Designing a nanobody against a FimD/PapC C-terminal domain

The starting design is a 122-residue nanobody modelled against the strands and nearby loops of its target, a FimD/PapC C-terminal domain-containing protein from Gammaproteobacteria.

Starting nanobody: QVQLQESGGGLVQAGGSLRLSCAKSGRTYSINAMGWFRQAPGKEREFVAAIIWSNGRTNYADSVKGRFTILRDKGMNTAYLQMNSLEPEDTAVYYCAAFVWDDDAEKQRIFWGQGTQVTVSS

Target: QKFDLFNKAIGYAKLDTRKGYQIIGVIRLADGSHPPLGISVKDETSHKELGLVADGGFVYLNGIQDDNKLALRWGDKSCFIQPPNSSNLTTGTAILPCISQN

Modelled complex:
């Protein structure tokens, strides 16, 4: 029916969009260093960029959902971040460990 | 082009207070967050405080928590850093940063101020 055509177009845009939560933190690798300036932080599943690495490993990330796994890649290196749960966003400096996979 | 104008720096005795401000002007972007970073001589620029523009949620470096407060005025596109109980170790150039969303490029952009010196004498 005609209504179904309009609903598919409008519904597709609405159904595919979900607002996540925001994280401010500092990314650290196992050796205490941080990723290079300008590296993208992406959701591993959707590949959507959720933020960029700033000086000293600082990030503002938007659109995080619980159970996201975040990926950073530069050169031949990569590491992954498990973001803090949405219930933990009201406290302290968020150190975001970025763990290399074997 | 985006302009970030910091002000409020200066020389202060240990235990004193200063208030920094940073006004964003120029091209209109959606502000995601604003924050303050600092750099002492010979050190890397480090995070101090940030505020999420939409909901006012804040985050602080452990070294300043309880002493510094970040505030925002959304109408003036201005962030403030109230610095209390200053210590000589707080001496640094303080930089304002604006984390914005560029709709045309569909990406985050980061703009930096030129910095303002804060010197805390013993």
């Amino acid at each position: 029916q005609k209504f179904d055509l309009f609903n598919k177009a409008i519904g597709y845009a609405k159904l595919d969009t979900r607002k996540g939560y925001q994280i401010i933190g500092v990314i650290r690798l196992a050796d205490g260093s941080h990723p290079p300036l300008g590296i993208s932080v992406k959701d591993e599943t959707s590949h959507k960029e959720l933020g960029l690495v700033a000086d000293g490993g600082f990030v503002y990330l938007n659109g995080i959902q619980d159970d996201n796994k975040l990926a950073l890649r530069w050169g031949d290196k990569s590491c992954f971040i498990q973001p803090p749960n949405s219930s933990n966003l009201t406290t302290g400096t968020a150190i975001l460990p970025c763990i290399s996979q074997n | 082009q985006v302009q970030l104008q910091e002000s409020g720096g200066g020389l202060v005795q240990a235990g004193g207070s200063l208030r920094l401000s940073c006004a964003k002007s120029g091209r209109t972007y959606s502000i995601n967050a604003m924050g303050w970073f600092r750099q002492a001589p010979g050190k890397e620029r480090e995070f101090v405080a940030a505020i999420i523009w939409s909901n006012g949620r804040t985050n602080y470096a452990d070294s300043v928590k309880g002493r510094f407060t970040i505030l925002r005025d959304k109408g003036m596109n201005t962030a403030y850093l109230q610095m209390n109980s200053l210590e000589p170790e707080d001496t640094a150039v303080y930089y304002c940063a604006a984390f914005v969303w560029d709709d045309d490029a569909e990406k985050q952009r980061i703009f930096w101020g030129q910095g303002t010196q804060v010197t805390v004498s013993s």

Numbering is sequential along each chain and follows no antibody scheme. Binder F37, F47, I52 and F99 cover a largely hydrophobic patch that includes target I24, A54, F58 and Y60. Binder N32 and A33, in CDR1, also meet target Y60.

All structures and binding changes here are computed, and none is confirmed by measurement. Each variant makes replacements in the baseline, the best nanobody so far, and is compared with it.

1. Does the variant with Y to S at position 29, I to W at position 52 and F to L at position 99 improve binding? Prediction: No, a large regression. In the baseline, binder I52 rests against target Q22, I24 and Y60, binder F99 covers target A54, F58 and Y60, and binder Y29 makes no lasting contact. The variant cannot be placed reliably. Resizing two central side chains may spoil the fit, but the effects are not separated.

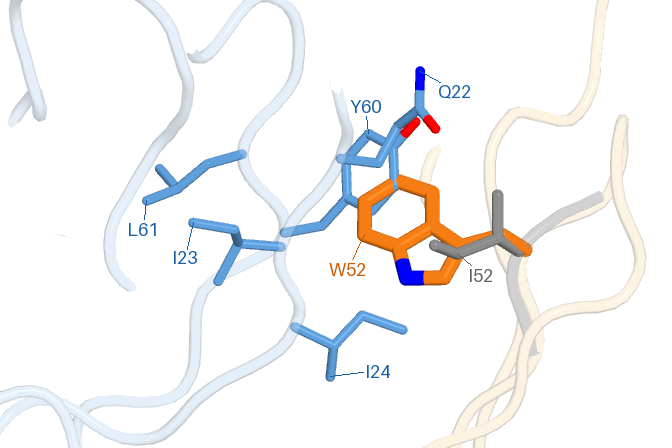
I to W at position 52, laid onto the earlier pose, with the old side chain gray, the new one orange and target residues including Q22, I24 and Y60 blue. Dashes in these pictures mark polar contacts in a single prediction; the text follows the consensus of the predictions, so the two can differ.

2. How does Q to G at position 108 change affinity? Prediction: Probably lowers it greatly. Binder Q108, in CDR3, only grazes target G51, L52 and Y60, yet the variant has no dependable pose. Such light contacts do not explain the loss; glycine may make the loop too flexible.

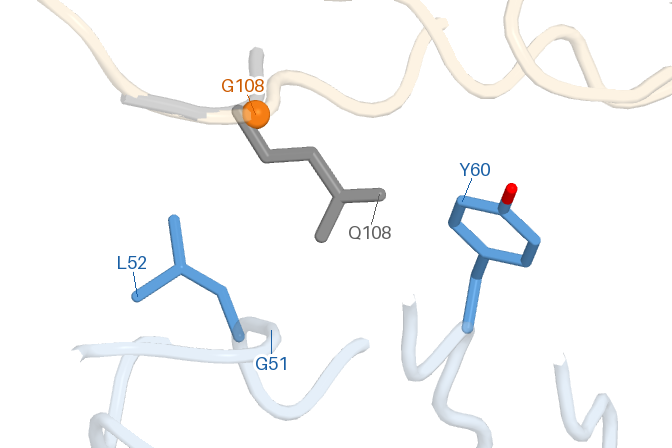
Q to G at position 108, beside target G51, L52 and Y60.

3. Is R to N at position 57 favourable for binding? Prediction: No, unfavourable. Binder R57, in CDR2, hydrogen-bonds to the backbone of target Q22 and leans on target L89. Asparagine appears too short to reach either, and a new salt bridge from binder R45 to target D55 does not compensate.

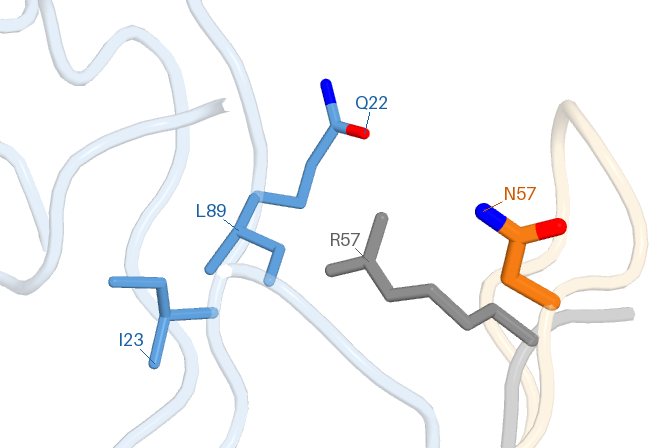
R to N at position 57, near target Q22, I23 and L89.

4. Does A to L at position 33 improve binding? Prediction: Yes, a large improvement. Alanine touches only target Y60, whereas leucine also reaches target I24, plausibly filling hydrophobic space between them. Binder R45 and K107 gain salt bridges to target D55 and E49 respectively, and the binder Q108 backbone bonds to target E49, although binder F47 and A50 leave target I24. This becomes the baseline.

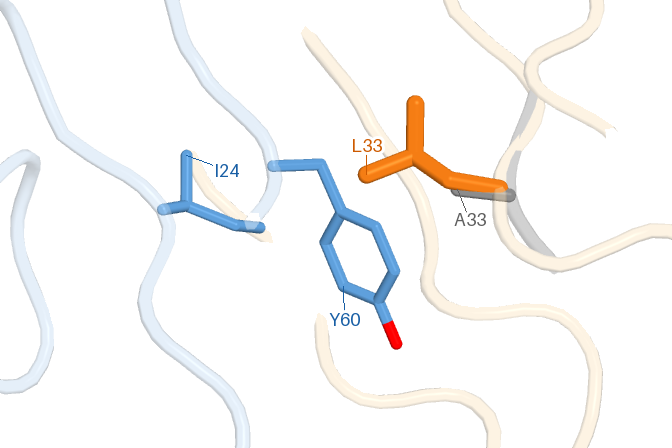
A to L at position 33, with target I24 and Y60 and the old binder laid onto the new pose.

5. How does I to D at position 110 change affinity? Prediction: Probably lowers it. Binder I110, in CDR3, brushes target L52 and A54; aspartate keeps no stable contact. Binder F99 also leaves target Y60, and binder Q108 loses target E49 and L52. A charge may be unwelcome beside these nonpolar residues.

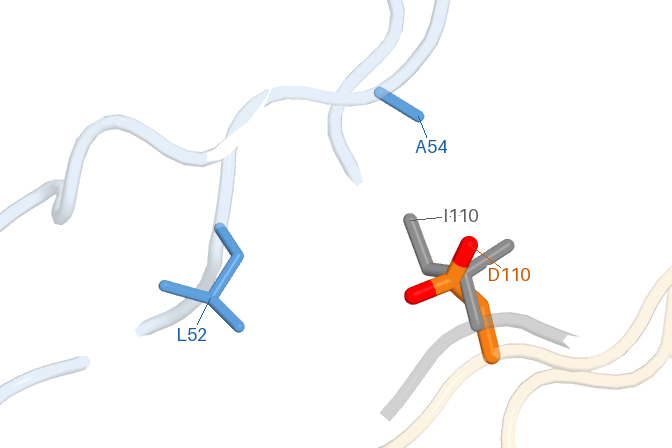
I to D at position 110, near target L52 and A54.

6. Could you say whether N to Y at position 55 favours binding? Prediction: Neutral, neither favourable nor harmful. Either CDR2 side chain only skims target Q22, so the ring apparently finds little to bury. The salt bridge from binder K107 to target E49 disappears without evident cost. The baseline keeps asparagine.

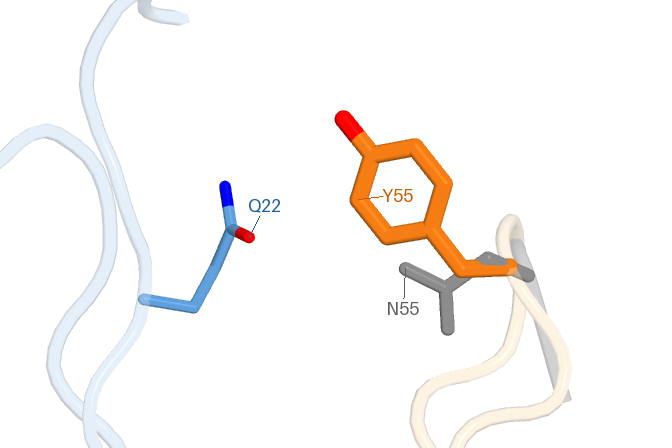
N to Y at position 55, beside target Q22.

7. Is W to Q at position 101 an improvement? Prediction: No; binding is about the same. Binder W101, in CDR3, lies against target D16 and R18, and glutamine gives up both. Those contacts may be dispensable, or offset by binder F37 reaching target A54. The baseline keeps tryptophan.

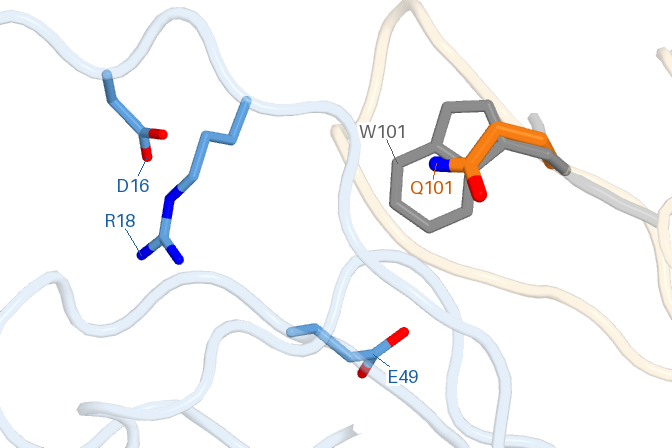
W to Q at position 101, with target D16, R18 and E49.

8. What does I to R at position 110 do to affinity? Prediction: Probably lowers it. Arginine engages more than isoleucine, bonding to the target V53 backbone and resting on target A54. As with aspartate, however, binder Q108 loses target E49 and L52, suggesting that either charge unsettles CDR3.

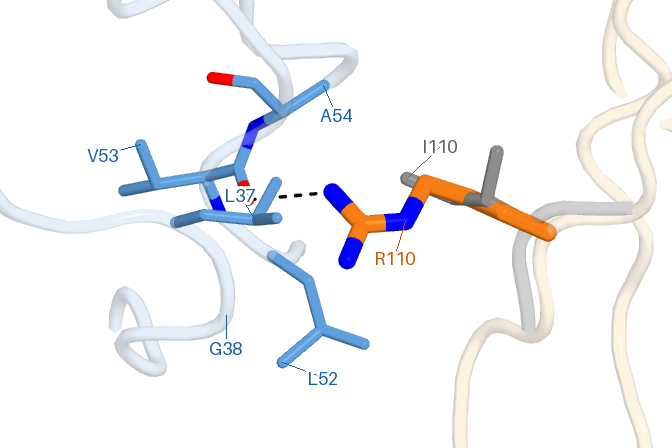
I to R at position 110, near target L52, V53 and A54.

9. Is L to I at position 33 a favourable change for binding? Prediction: No, unfavourable. Isoleucine keeps target Y60 but trades target I24 for F58. The two side chains are equal in size, so shape probably matters: leucine branches farther from the backbone, which may help it reach target I24.

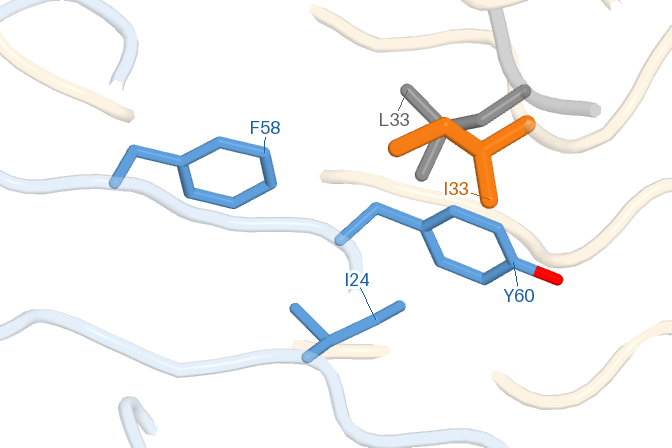
L to I at position 33, among target I24, F58 and Y60.

10. Does combining S to I at position 30, N to I at position 32 and D to Y at position 103 improve binding? Prediction: No, a large regression. Binder S30 hydrogen-bonds to the backbone of target K14, L15 and D16, and binder N32 to target D16; isoleucine side chains cannot do this. The pose shifts, bringing binder I30 to target G11 and Y12, and the previously unengaged position 103 to target I10 and G11. Binder L33 loses target I24, which may outweigh the additions. No single replacement can be blamed.

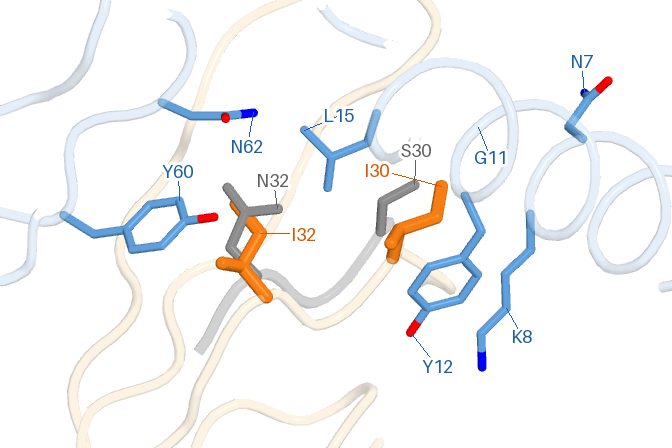
S to I at position 30 and N to I at position 32, with target G11, Y12, L15 and Y60.

11. How does S to N at position 30 change affinity? Prediction: Probably leaves it unchanged. Asparagine loses serine's hydrogen bonds to the backbone of target K14, L15 and D16 and finds no steady partner. Bonds to this loop may be worth little more than bonds to water. The baseline keeps serine.

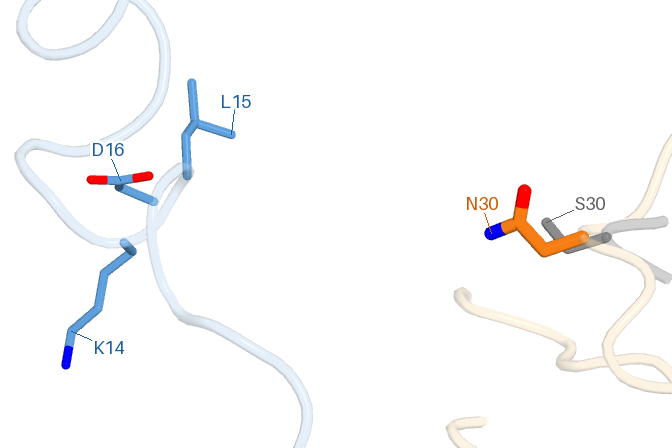
S to N at position 30, beside target K14, L15 and D16.

12. Do N to R at position 32, I to P at position 52 and N to Q at position 59 together favour binding? Prediction: No, strongly unfavourable. Binder R32 loses asparagine's bond to target D16, and binder P52 retains target I24 but not Y60. At position 59, the hydrogen bond moves from the backbone of target G92 to that of T93. Thinner coverage of target Y60, or proline distorting CDR2, could contribute.

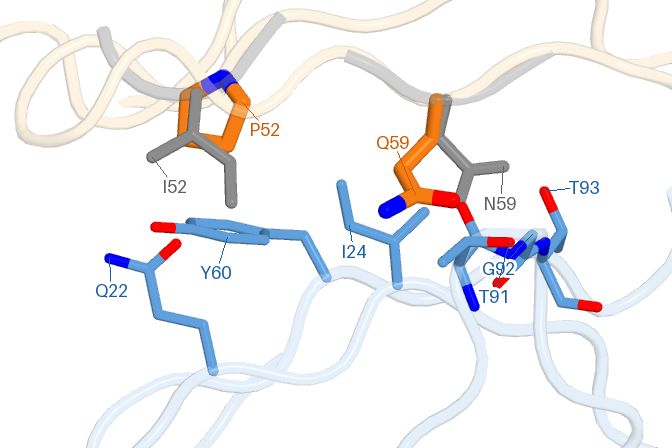
N to Q at position 59 and I to P at position 52, with target I24, Y60, G92 and T93.

13. Does the variant with L to I at position 33, I to L at position 52 and F to Y at position 99 bind better? Prediction: No, a large regression. The baseline residues together cover target I24, A54, F58 and Y60, whereas the variant's placement is too uncertain to assign contacts. Each replacement is conservative, which suggests that this patch demands a close fit.

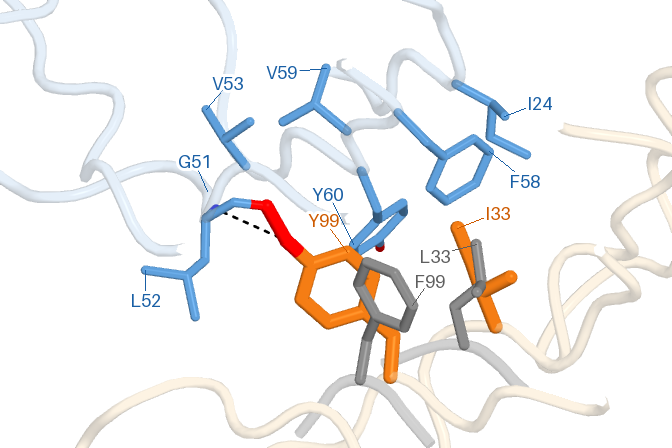
F to Y at position 99 and L to I at position 33, with target I24, F58 and Y60.

14. How do S to Y at position 30, L to I at position 33 and F to Y at position 99 change affinity? Prediction: Probably lower it greatly. Binder Y30 touches target L15 and D16 without serine's hydrogen bonds, and binder I33 again misses target I24. Binder Y99 keeps target F58 but loses A54 and Y60. Its hydroxyl may suit this patch poorly, though that replacement is not tested alone.

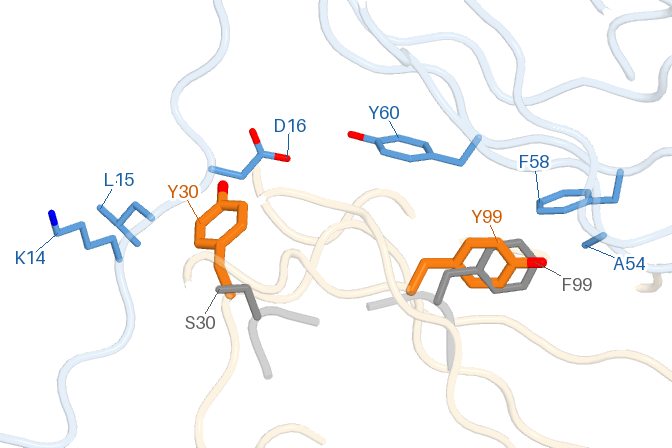
F to Y at position 99 and S to Y at position 30, with target L15, D16, A54, F58 and Y60.

15. Could you say whether I to P at position 110 favours binding? Prediction: Yes, favourable. Proline gives up isoleucine's faint contact with target L52 and A54, so the benefit is probably indirect, perhaps from a stiffer CDR3. Binder L33, E44 and F47 gain contact with target F58, H34 and I24 respectively, while losses include binder F99 leaving target Y60. This becomes the baseline.

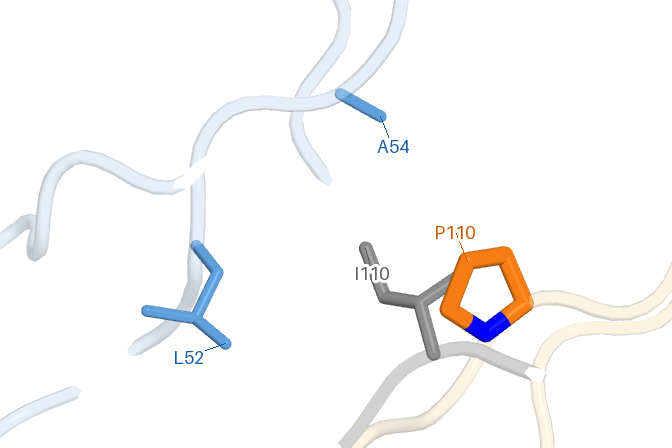
I to P at position 110, near target L52 and A54.

16. Does combining N to D at position 32, R to N at position 57 and Q to M at position 108 improve binding? Prediction: No, a regression. Binder D32 stays against target Y60 and adds a salt bridge to target R18, though near the like-charged target D16. Binder N57 loses target Q22 and L89. Binder M108 lacks glutamine's bond to the target Y60 backbone, but its own backbone bonds to target E49. Position 57 is a plausible cause, given variant 3.

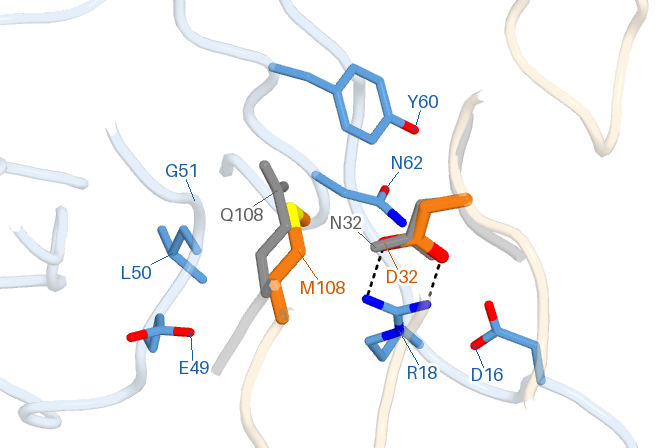
Q to M at position 108 and N to D at position 32, with target D16, R18, E49 and Y60 and the old binder laid onto the new pose.

17. How do N to D at position 32, D to E at position 103 and P to I at position 110 change affinity? Prediction: Probably raise it. Binder D32 again keeps target Y60 and pairs with target R18 despite nearby target D16. The longer binder E103 reaches target K14 and D16, and binder I110 meets target L52, where their predecessors have no stable contact. Better pairing with the charged loop may help, but no replacement earns the credit alone. All three enter the baseline.

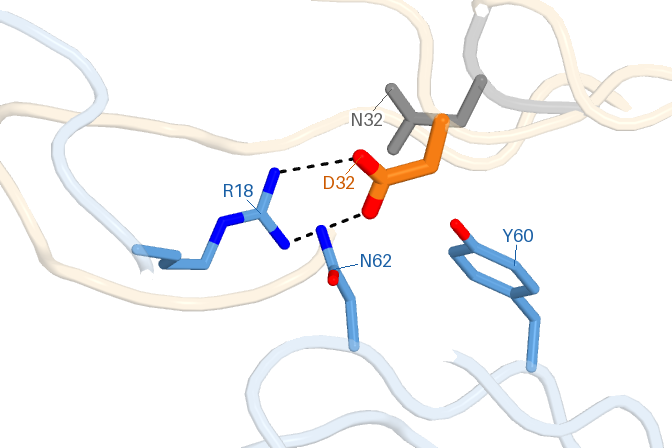
N to D at position 32, near target R18, Y60 and N62.

18. Is L to P at position 33 favourable for binding? Prediction: No, unfavourable. Proline keeps target Y60 but loses target I24, and neighbouring binder D32 loses its salt bridge to target R18. Shorter reach and a constrained backbone probably outweigh new hydrogen bonds to target D16 and T17.

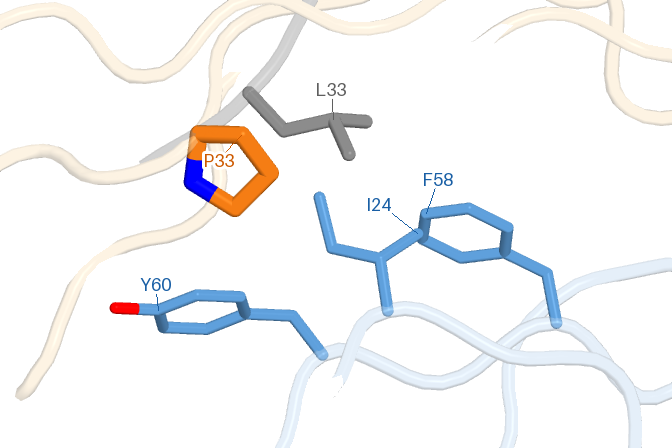
L to P at position 33, among target I24, F58 and Y60.

The best design overall is variant 17, predicted to bind far better than the start. It carries N to D at position 32, A to L at position 33 and D to E at position 103.

Final nanobody: QVQLQESGGGLVQAGGSLRLSCAKSGRTYSIDLMGWFRQAPGKEREFVAAIIWSNGRTNYADSVKGRFTILRDKGMNTAYLQMNSLEPEDTAVYYCAAFVWDEDAEKQRIFWGQGTQVTVSS

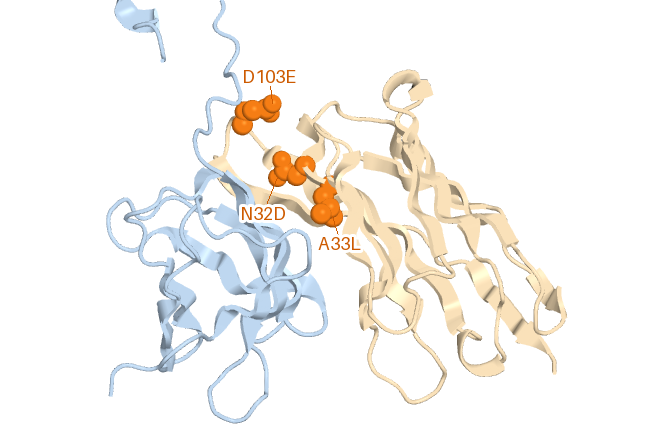
The final complex, with the target pale blue, the binder pale orange and side chains that differ from the start as orange spheres.

The predictions favour closely fitted hydrophobic coverage of target I24, A54, F58 and Y60. The clearest preference is leucine at binder position 33, which spans target I24 and Y60 where alanine, isoleucine and proline do not. Binder F37, F47, I52 and F99 complete that surface, although the case for keeping I52 and F99 rests on combined replacements, and F37 and F47 are untested.

Around this core, the predictions favour keeping the long polar side chains of binder R57 and Q108, with nonpolar isoleucine or proline at position 110. Acidic binder D32 and E103, facing the target loop that carries K14 and R18, are favoured in combination with binder I110. The single replacements at binder positions 30, 55 and 101 make little predicted difference. The changes to avoid are glycine at 108, asparagine at 57, either charge at 110, and reshaping several core side chains at once.